User: The target is heme oxygenase (staphylobilin-producing) 1 from Lysinibacillus: MITVTNRFLLKKGFAHKMAPLFTTDKTLLNWEGFHKVEVNICSEPENHDEMNVMMFWDTIEQFEAWRESDDFIKLHRRERIANKENSESSPIISNRIVISEIAASLVK

The starting antibody Fv, numbered sequentially along its heavy (H:) and light (L:) chains, is: VH: EVKLLESGPGLVAPSESLSITCTISGFNIEAAAMSWIRQPPGKGLEWLGVIWPDGDTDFNSLFKSRLSITRDNSKSQVFLEMDSLQTDDTAMYYCAKQLVEGIIYYWGQGTSVTVSS VL: EIVMTQSPKFMSTSIGDRVNITCKATQNVGRQVTWYQQKPGQSPQALIFLARMRATGVPARFTGSGSGTDFTLTINNVKSEDLADYFCLQHNQLPFTFGSGTKLEIK

Co-folded model of the target and the binder:
């Protein structure tokens, strides 16, 4: 099992506004190998918010199949086009994808 | 299932041009970056260039003036063209699919190209 | 361009041994290193991606480590099927560059 985490650096005050947007796509629940998505926020920095969108997948191949799906590409292409037209309104300063192995887990 | 298959001319005369086709299946060609790599006989691997999902390309500067990478989305094909071949361009030529962060992960079986008069 | 210095060029080992293959980058590449195995007559196959992540189907005796400039592929309990050439690749910045390779032979 792996995690795929998109680590966002956001303009201050935007993390809580954006976080729910990453849990609205119910079609994700039907993808083989998908387990869950969690959104973590750190607002302690004075000049920005930090937000991590962490996905849990069985394999990198299953994650890539979802990320390359027509439904995913069409949704994100429309959002990218809209954001380019209003680029100065974007709350995203930067983002970085981090892929990790789950080495240990304890769950209640 | 991801599949990649290279098809090329096999034998090319010096100073002539090379054209190799990579036929893909199992993924949307517009969704992933595709790299070209070669391996001269008994030697290591050389990265030649990439075509990105948006169709932009980048090339290794050692080959940049001689290379072209294009694709036909409707046929699920990526093309490598190289001009002015010399005998030291003799190699196995591979296409490969990238995952996120530039991971070159799926490789074709390769096609052998010999440059000889 | 980032140079990946791979060593050793050749290694002869016995079944059951532990083997270390190293790559050193001339610049910080973070974890953007992938290791490949190329068996005789075959195309390269991904072993370890992003310095330490095993590709699907790769045995646990293959491990990767390092970040920044120094990277190691470790093969524990070498088996006869591990006879191959091994390559590292940095994919942190263009042009992507491979190490020169390590030929592993089994005594």
């Amino acid at each position: 099992m792996i995690t795929v985490t998109n680590r966002f650096l956001l303009k201050k005050g935007f993390a809580h506004k954006m976080a729910p947007l990453f849990t609205t796509d119910k079609t994700l629940l039907n993808w083989e190998g998908f387990h869950k998505v969690e959104v973590n926020i750190c607002s302690e920095p004075e000049n920005h918010d930090e937000m991590n969108v962490m996905m849990f997948w069985d394999t990198i191949e299953q994650f890539e199949a979802w990320r390359e799906s027509d439904d995913f590409i069409k949704l994100h292409r429309r959002e990218r086009i809209a954001n380019k037209e209003n680029s100065e309104s974007s709350p995203i300063i930067s983002n970085r994808i981090v892929i990790s192995e789950i080495a240990a887990s304890l769950v209640k | 299932e991801v599949k990649l298959l290279e098809s090329g001319p096999g034998l090319v005369a010096p100073s002539e041009s090379l054209s190799i086709t990579c036929t893909i299946s199992g993924f949307n060609i517009e969704a992933a970056a595709m790299s070209w790599i070669r391996q001269p006989p008994g030697k290591g691997l050389e990265w030649l260039g990439v075509i990105w999902p948006d169709g932009d390309t980048d090339f290794n500067s050692l080959f940049k003036s001689r290379l072209s990478i294009t694709r036909d989305n409707s046929k699920s094909q990526v093309f490598l063209e190289m001009d002015s071949l010399q005998t030291d361009d003799t190699a196995m030529y591979y296409c490969a699919k990238q995952l996120v962060e530039g991971i070159i992960y799926y490789w074709g079986q390769g096609t052998s190209v010999t440059v000889s008069s | 361009e980032i140079v990946m210095t791979q060593s050793p060029k050749f290694m002869s080992t016995s079944i059951g041994d532990r083997v270390n293959i190293t790559c050193k980058a001339t610049q910080n590449v973070g974890r953007q290193v992938t290791w490949y195995q190329q068996k005789p007559g075959q195309s390269p196959q991904a072993l370890i991606f992003l310095a330490r992540m095993r590709a699907t189907g790769v045995p646990a005796r293959f491990t990767g480590s390092g970040s920044g400039t120094d990277f190691t592929l470790t093969i524990n309990n070498v088996k006869s099927e591990d006879l191959a050439d091994y390559f590292c690749l940095q994919h942190n910045q263009l042009p992507f560059t491979f190490g020169s390779g390590t030929k592993l032979e089994i005594k």

Model: All structures and outcomes here are computed predictions, and none is an experimental measurement.

User: Does L:L50V hurt binding?

Model: No, predicted binding is essentially unchanged. In CDR-L2, L:L50 rests against I99 on a target strand, which the shorter valine only grazes. New contacts may compensate: H:A31 meets target I73, while H:V100 and H:E101 meet I97. The starting design remains the baseline.

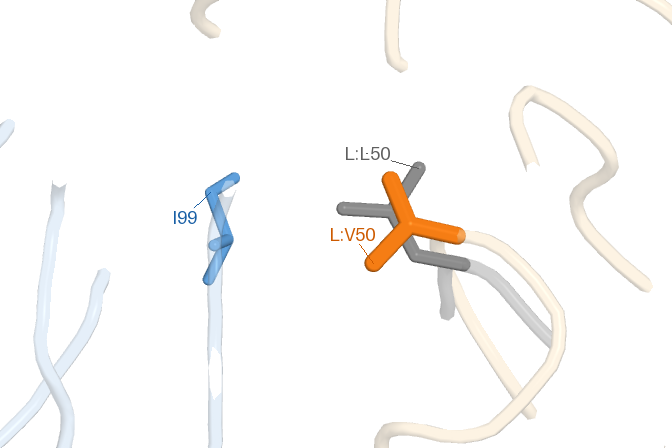
L:L50V beside target I99, with the old side chain gray, the new one orange and target residues blue. These views use one predicted model apiece and draw its polar contacts as dashes; the description keeps to bonds found in a majority of the models.

User: With H:E101L, is binding tightened or loosened?

Model: Tightened, by the look of the prediction. The CDR-H3 glutamate only brushes target I97, V98 and I99. Leucine settles against I97 and I99, and neighboring H:V100 also reaches I97. These nonpolar side chains probably suit a hydrocarbon partner better than a charged one. This mutant becomes the baseline.

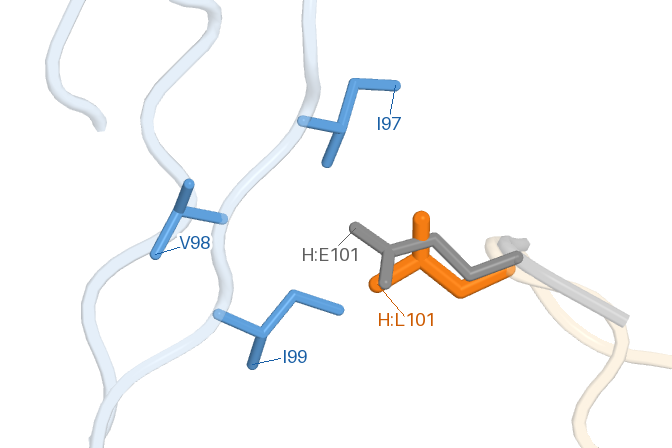
H:E101L with target I97, V98 and I99.

User: After L:R31Y and L:L50W, does the binder attach better than before?

Model: No, it is predicted to attach far less well. In the baseline, L:R31 of CDR-L1 hydrogen-bonds to the backbone of target I99, and L:L50 lies against that same residue. The mutant cannot be placed reliably, so its contacts are unknown. Two aromatic rings might crowd this strand, but their effects cannot be separated. Neither is kept.

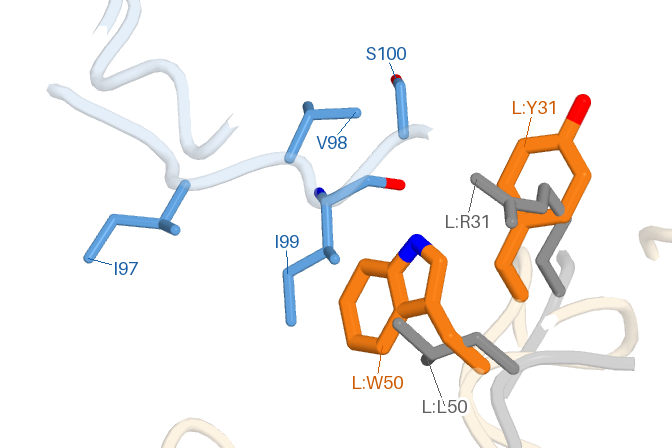
L:L50W and L:R31Y with target I97, V98, I99 and S100.

User: Do H:N28G, H:Y106F and L:F49T do anything to binding at all?

Model: Yes, they greatly weaken predicted binding, and no dependable bound arrangement emerges. In the baseline, H:N28 of CDR-H1 skims target E68, D70 and I73, and H:Y106 of CDR-H3 skims E61. The framework residue L:F49 has firmer contact, against I60 on a target helix. Replacing its ring with a small polar threonine is a plausible cause, though untested alone. The baseline stays.

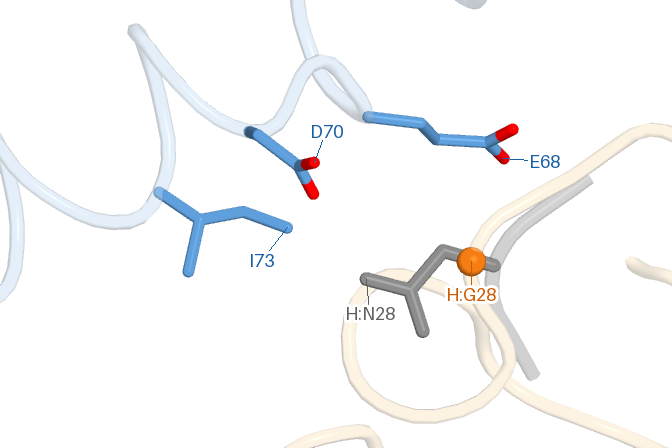
H:N28G with target E68, D70 and I73.

User: Do H:A31H, H:L99H, H:L101W and L:F49L hurt binding?

Model: Yes, predicted binding suffers badly. All of these positions touch the target in the baseline: H:A31 at E68, H:L99 at I60 and E64, H:L101 at I97 and I99, and L:F49 at I60. Changing their shapes together may spoil the fit, but the mutant's placement is too uncertain to show how. All are discarded.

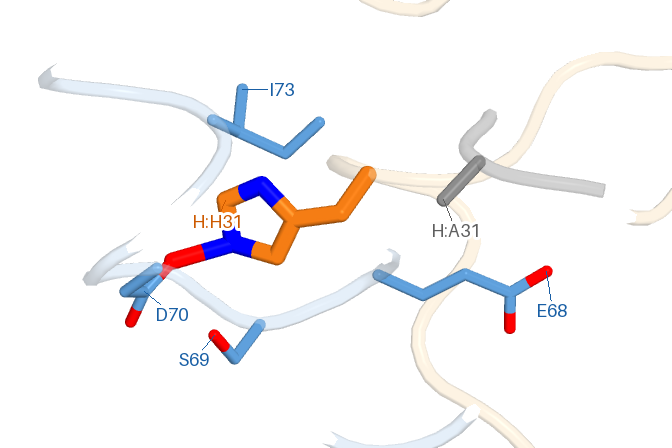
H:A31H with target E68, S69, D70 and I73.

User: With H:L99W, H:L101V, L:F49I and L:L50W, is binding tightened or loosened?

Model: Much loosened, according to the prediction, with no trustworthy docked structure. The mutations rework both hydrophobic patches, adding bulk at H:99 and L:50 while removing it at H:101 and L:49. Those positions normally cover target I60, I97 and I99, so staying nonpolar is apparently not enough. The baseline is unchanged.

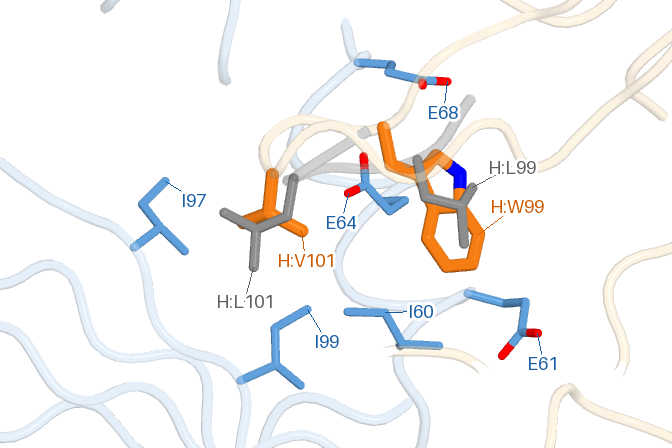
H:L99W and H:L101V with target I60, E61, E64, E68, I97 and I99.

User: After H:Y106L and L:F49M, does the binder attach better?

Model: No, modelled attachment is far poorer, and its position on the target is unresolved. The mutant loses the ring that brushes target E61 and the ring that covers I60. Threonine, leucine, isoleucine and methionine at L:49 have now all appeared in much poorer mutants. That suggests phenylalanine matters, although other mutations always accompany its loss. Neither change carries forward.

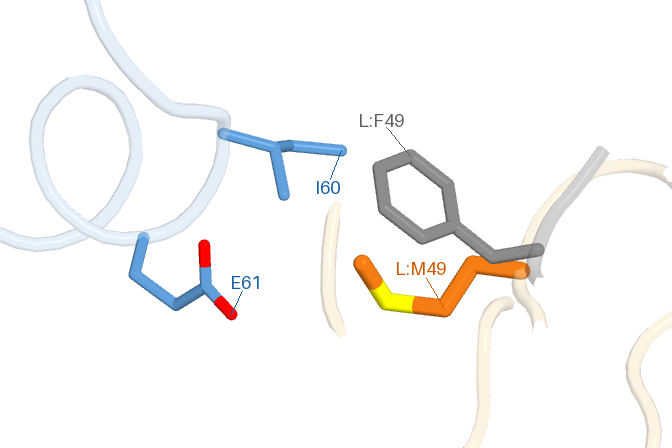
L:F49M with target I60 and E61.

User: Do H:E30R and H:L99V do anything to binding at all?

Model: Yes, they strengthen predicted binding. In CDR-H3, valine at H:99 keeps leucine's contact with target E64 but gives up I60, which H:Y105 now leans on. In CDR-H1, neither residue at H:30 makes a lasting contact here. Swapping negative charge for positive may still suit the acidic target surface, but the credit cannot be divided. Both enter the baseline.

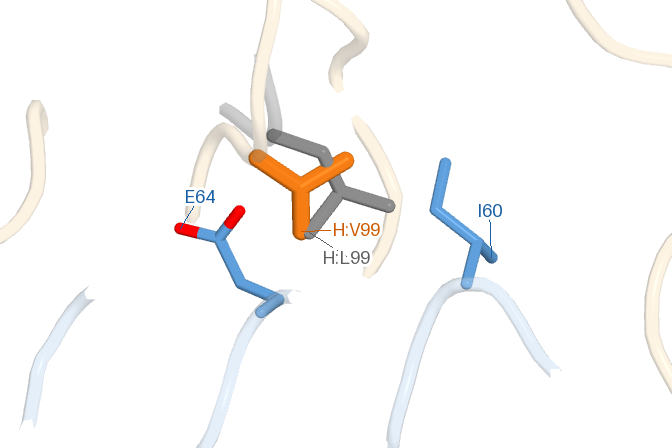
H:L99V with target I60 and E64.

User: Do H:V99F and L:A55V hurt binding?

Model: No, computed binding stays about level. Phenylalanine spreads across target I60, E61 and E64, where valine meets only E64, and H:V100 gains contact with R67. In CDR-L2, L:V55 just reaches E61, with which alanine has no steady contact. The added contact brings no clear benefit, so the baseline stands.

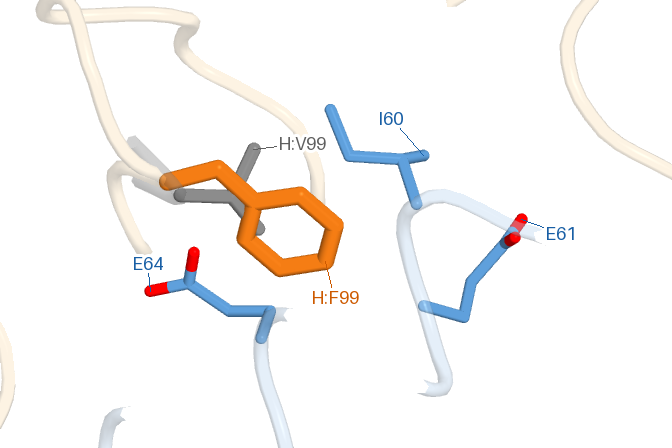
H:V99F with target I60, E61 and E64.

User: With H:A31G, H:A33S, H:V99F and L:L94F, is binding tightened or loosened?

Model: Tightened, the prediction suggests. H:F99 again spans target I60, E61 and E64, and H:V100 meets R67. Glycine at H:31 gives up alanine's packing on E68, only brushing it and I73, while H:N28 gains a hydrogen bond to the E68 backbone. Perhaps glycine lets CDR-H1 settle differently. H:33 and L:94, in CDR-L3, make no stable contact before or after. Since H:V99F also appears in a neutral mutant, the gain cannot simply be assigned to it. All four join the baseline.

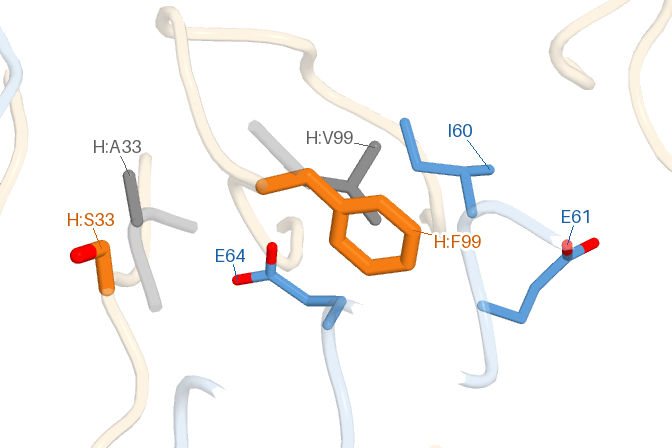
H:V99F and H:A33S with target I60, E61 and E64.

User: After L:G30D, L:R52S and L:A55V, does the binder attach better?

Model: Yes, it is predicted to attach better, though the contacts do not explain why. L:30 in CDR-L1 and L:52 in CDR-L2 have no consistent target contact in either form. L:V55 only grazes target E61, and H:N28 loses its hydrogen bond to E68. The three are carried forward together.

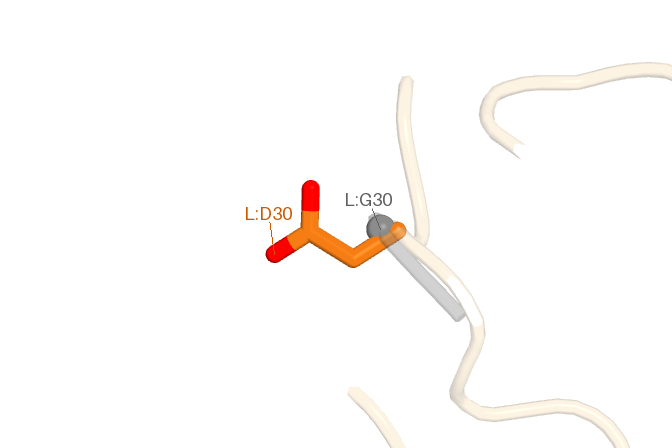
L:G30D, with no target residue near enough to draw.

User: Does H:W52D do anything to binding at all?

Model: Not really, it is neutral in the prediction. Neither tryptophan nor aspartate at this CDR-H2 position engages the target steadily, which probably explains why so drastic a swap matters so little. The baseline keeps H:W52.

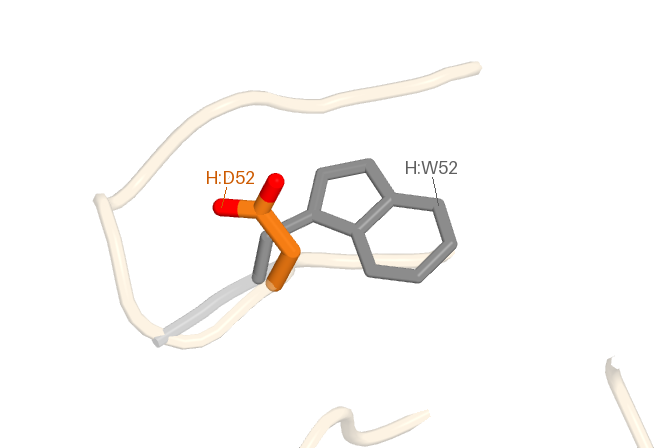
H:W52D, with no target residue close enough to show.

User: Does H:Y105H hurt binding?

Model: Yes, it hurts predicted binding. This CDR-H3 tyrosine lies against target I60 and E61 and hydrogen-bonds to E61. Histidine keeps both interactions with E61 but loses I60. The hydrogen bond alone therefore seems insufficient, and the larger, less polar ring is probably needed to cover the isoleucine. H:Y105 stays.

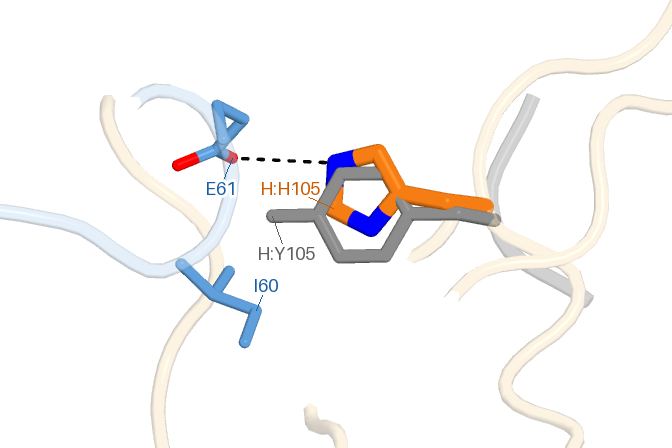
H:Y105H with target I60 and E61.

User: With H:R30N, H:Q98E, L:R31Y and L:M53N, is binding tightened or loosened?

Model: Greatly loosened, going by the prediction. In the current baseline, H:R30 forms a salt bridge with target D70, which neutral asparagine cannot retain. L:M53 of CDR-L2 nestles against target I2, I99, S100 and E101, whereas asparagine loses I2 and only skims the rest. H:Q98E puts a negative charge in CDR-H3 near target E64 and E68, which may repel it.

There are gains too: L:Y31 rests on target R96 and V98, where arginine now only brushes I99, and H:K97 forms a salt bridge with E64. These apparently fail to offset the losses, though no single mutation can be blamed. None is kept.

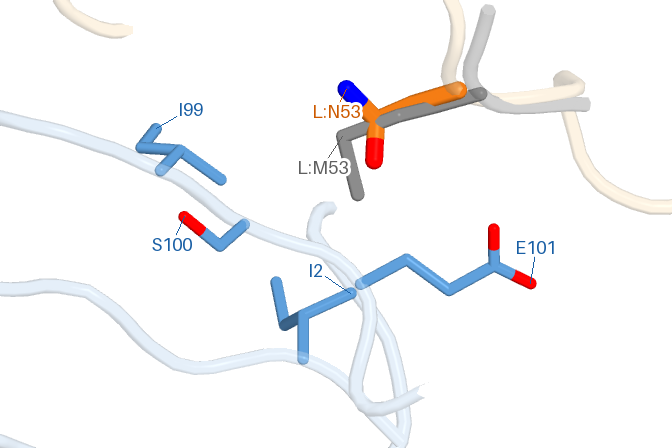
L:M53N with target I2, I99, S100 and E101.

User: After H:Y106L, does the binder attach better?

Model: No, it is expected to attach less well. H:Y106 makes only glancing contact with target E61, but with leucine that disappears and neighboring H:Y105 loses I60. The ring may therefore help position its neighbor. The drop is smaller than with H:Y106L and L:F49M together, hinting that L:F49M adds harm, although the baselines differ. H:Y106 stays.

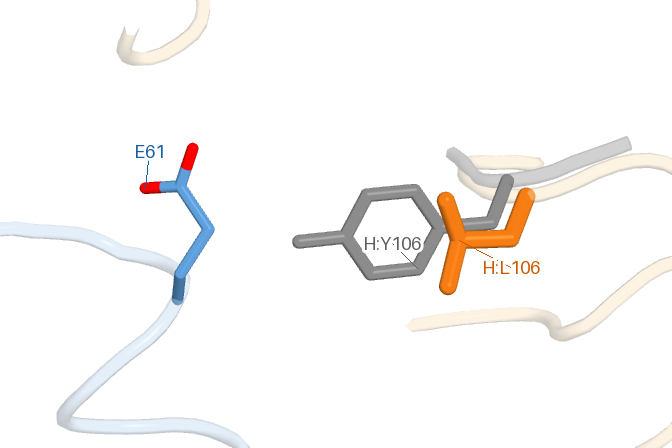
H:Y106L with target E61.

User: Which design comes out best overall?

Model: The current baseline, which is predicted to bind far better than the start, with moderate confidence in its interface. It carries H:E30R, H:A31G, H:A33S, H:L99F, H:E101L, L:G30D, L:R52S, L:A55V and L:L94F.

Its sequence is: VH: EVKLLESGPGLVAPSESLSITCTISGFNIRGASMSWIRQPPGKGLEWLGVIWPDGDTDFNSLFKSRLSITRDNSKSQVFLEMDSLQTDDTAMYYCAKQFVLGIIYYWGQGTSVTVSS VL: EIVMTQSPKFMSTSIGDRVNITCKATQNVDRQVTWYQQKPGQSPQALIFLASMRVTGVPARFTGSGSGTDFTLTINNVKSEDLADYFCLQHNQFPFTFGSGTKLEIK

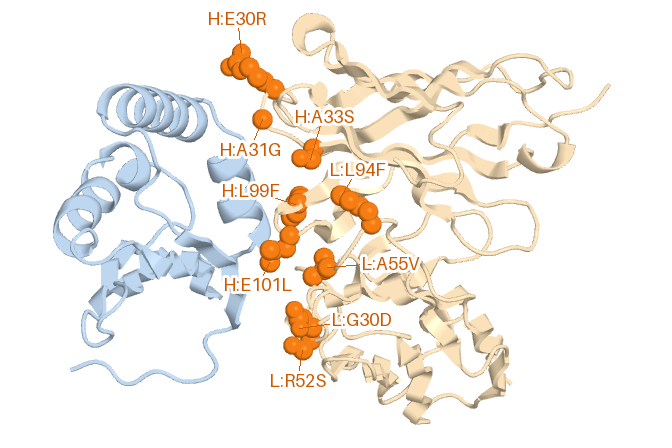
The final complex, with the target pale blue, the binder pale orange and side chains that differ from the start as orange spheres.

User: What does this target want from a binder?

Model: The predictions favor nonpolar cover for two patches. On the target's strands, H:L101 covers I97 and I99, supported by L:L50 at I99 and the long L:M53 across I2, I99, S100 and E101. Leucine in place of glutamate at H:101 is the one gain traced to a single mutation. On the helix, L:F49, H:F99 and H:Y105 surround target I60 with aromatic rings, though valine also serves at H:99. H:V100 links the patches, touching target F63, R67 and I97 and making a backbone hydrogen bond to E64.

For the acidic residues, the predictions favor positive charges and hydrogen-bonding partners: H:R30 for target D70, H:K97 for E68, and H:Y105 and L:T56 for E61.

They argue against glutamate at H:101, histidine at H:105 and leucine at H:106, where the changes all involve weaker hydrophobic contact. Replacing L:F49, putting tryptophan at L:50 or tyrosine at L:31, making L:53 short and polar, and adding an acid at H:98 also look risky, although that evidence comes only from combined mutations.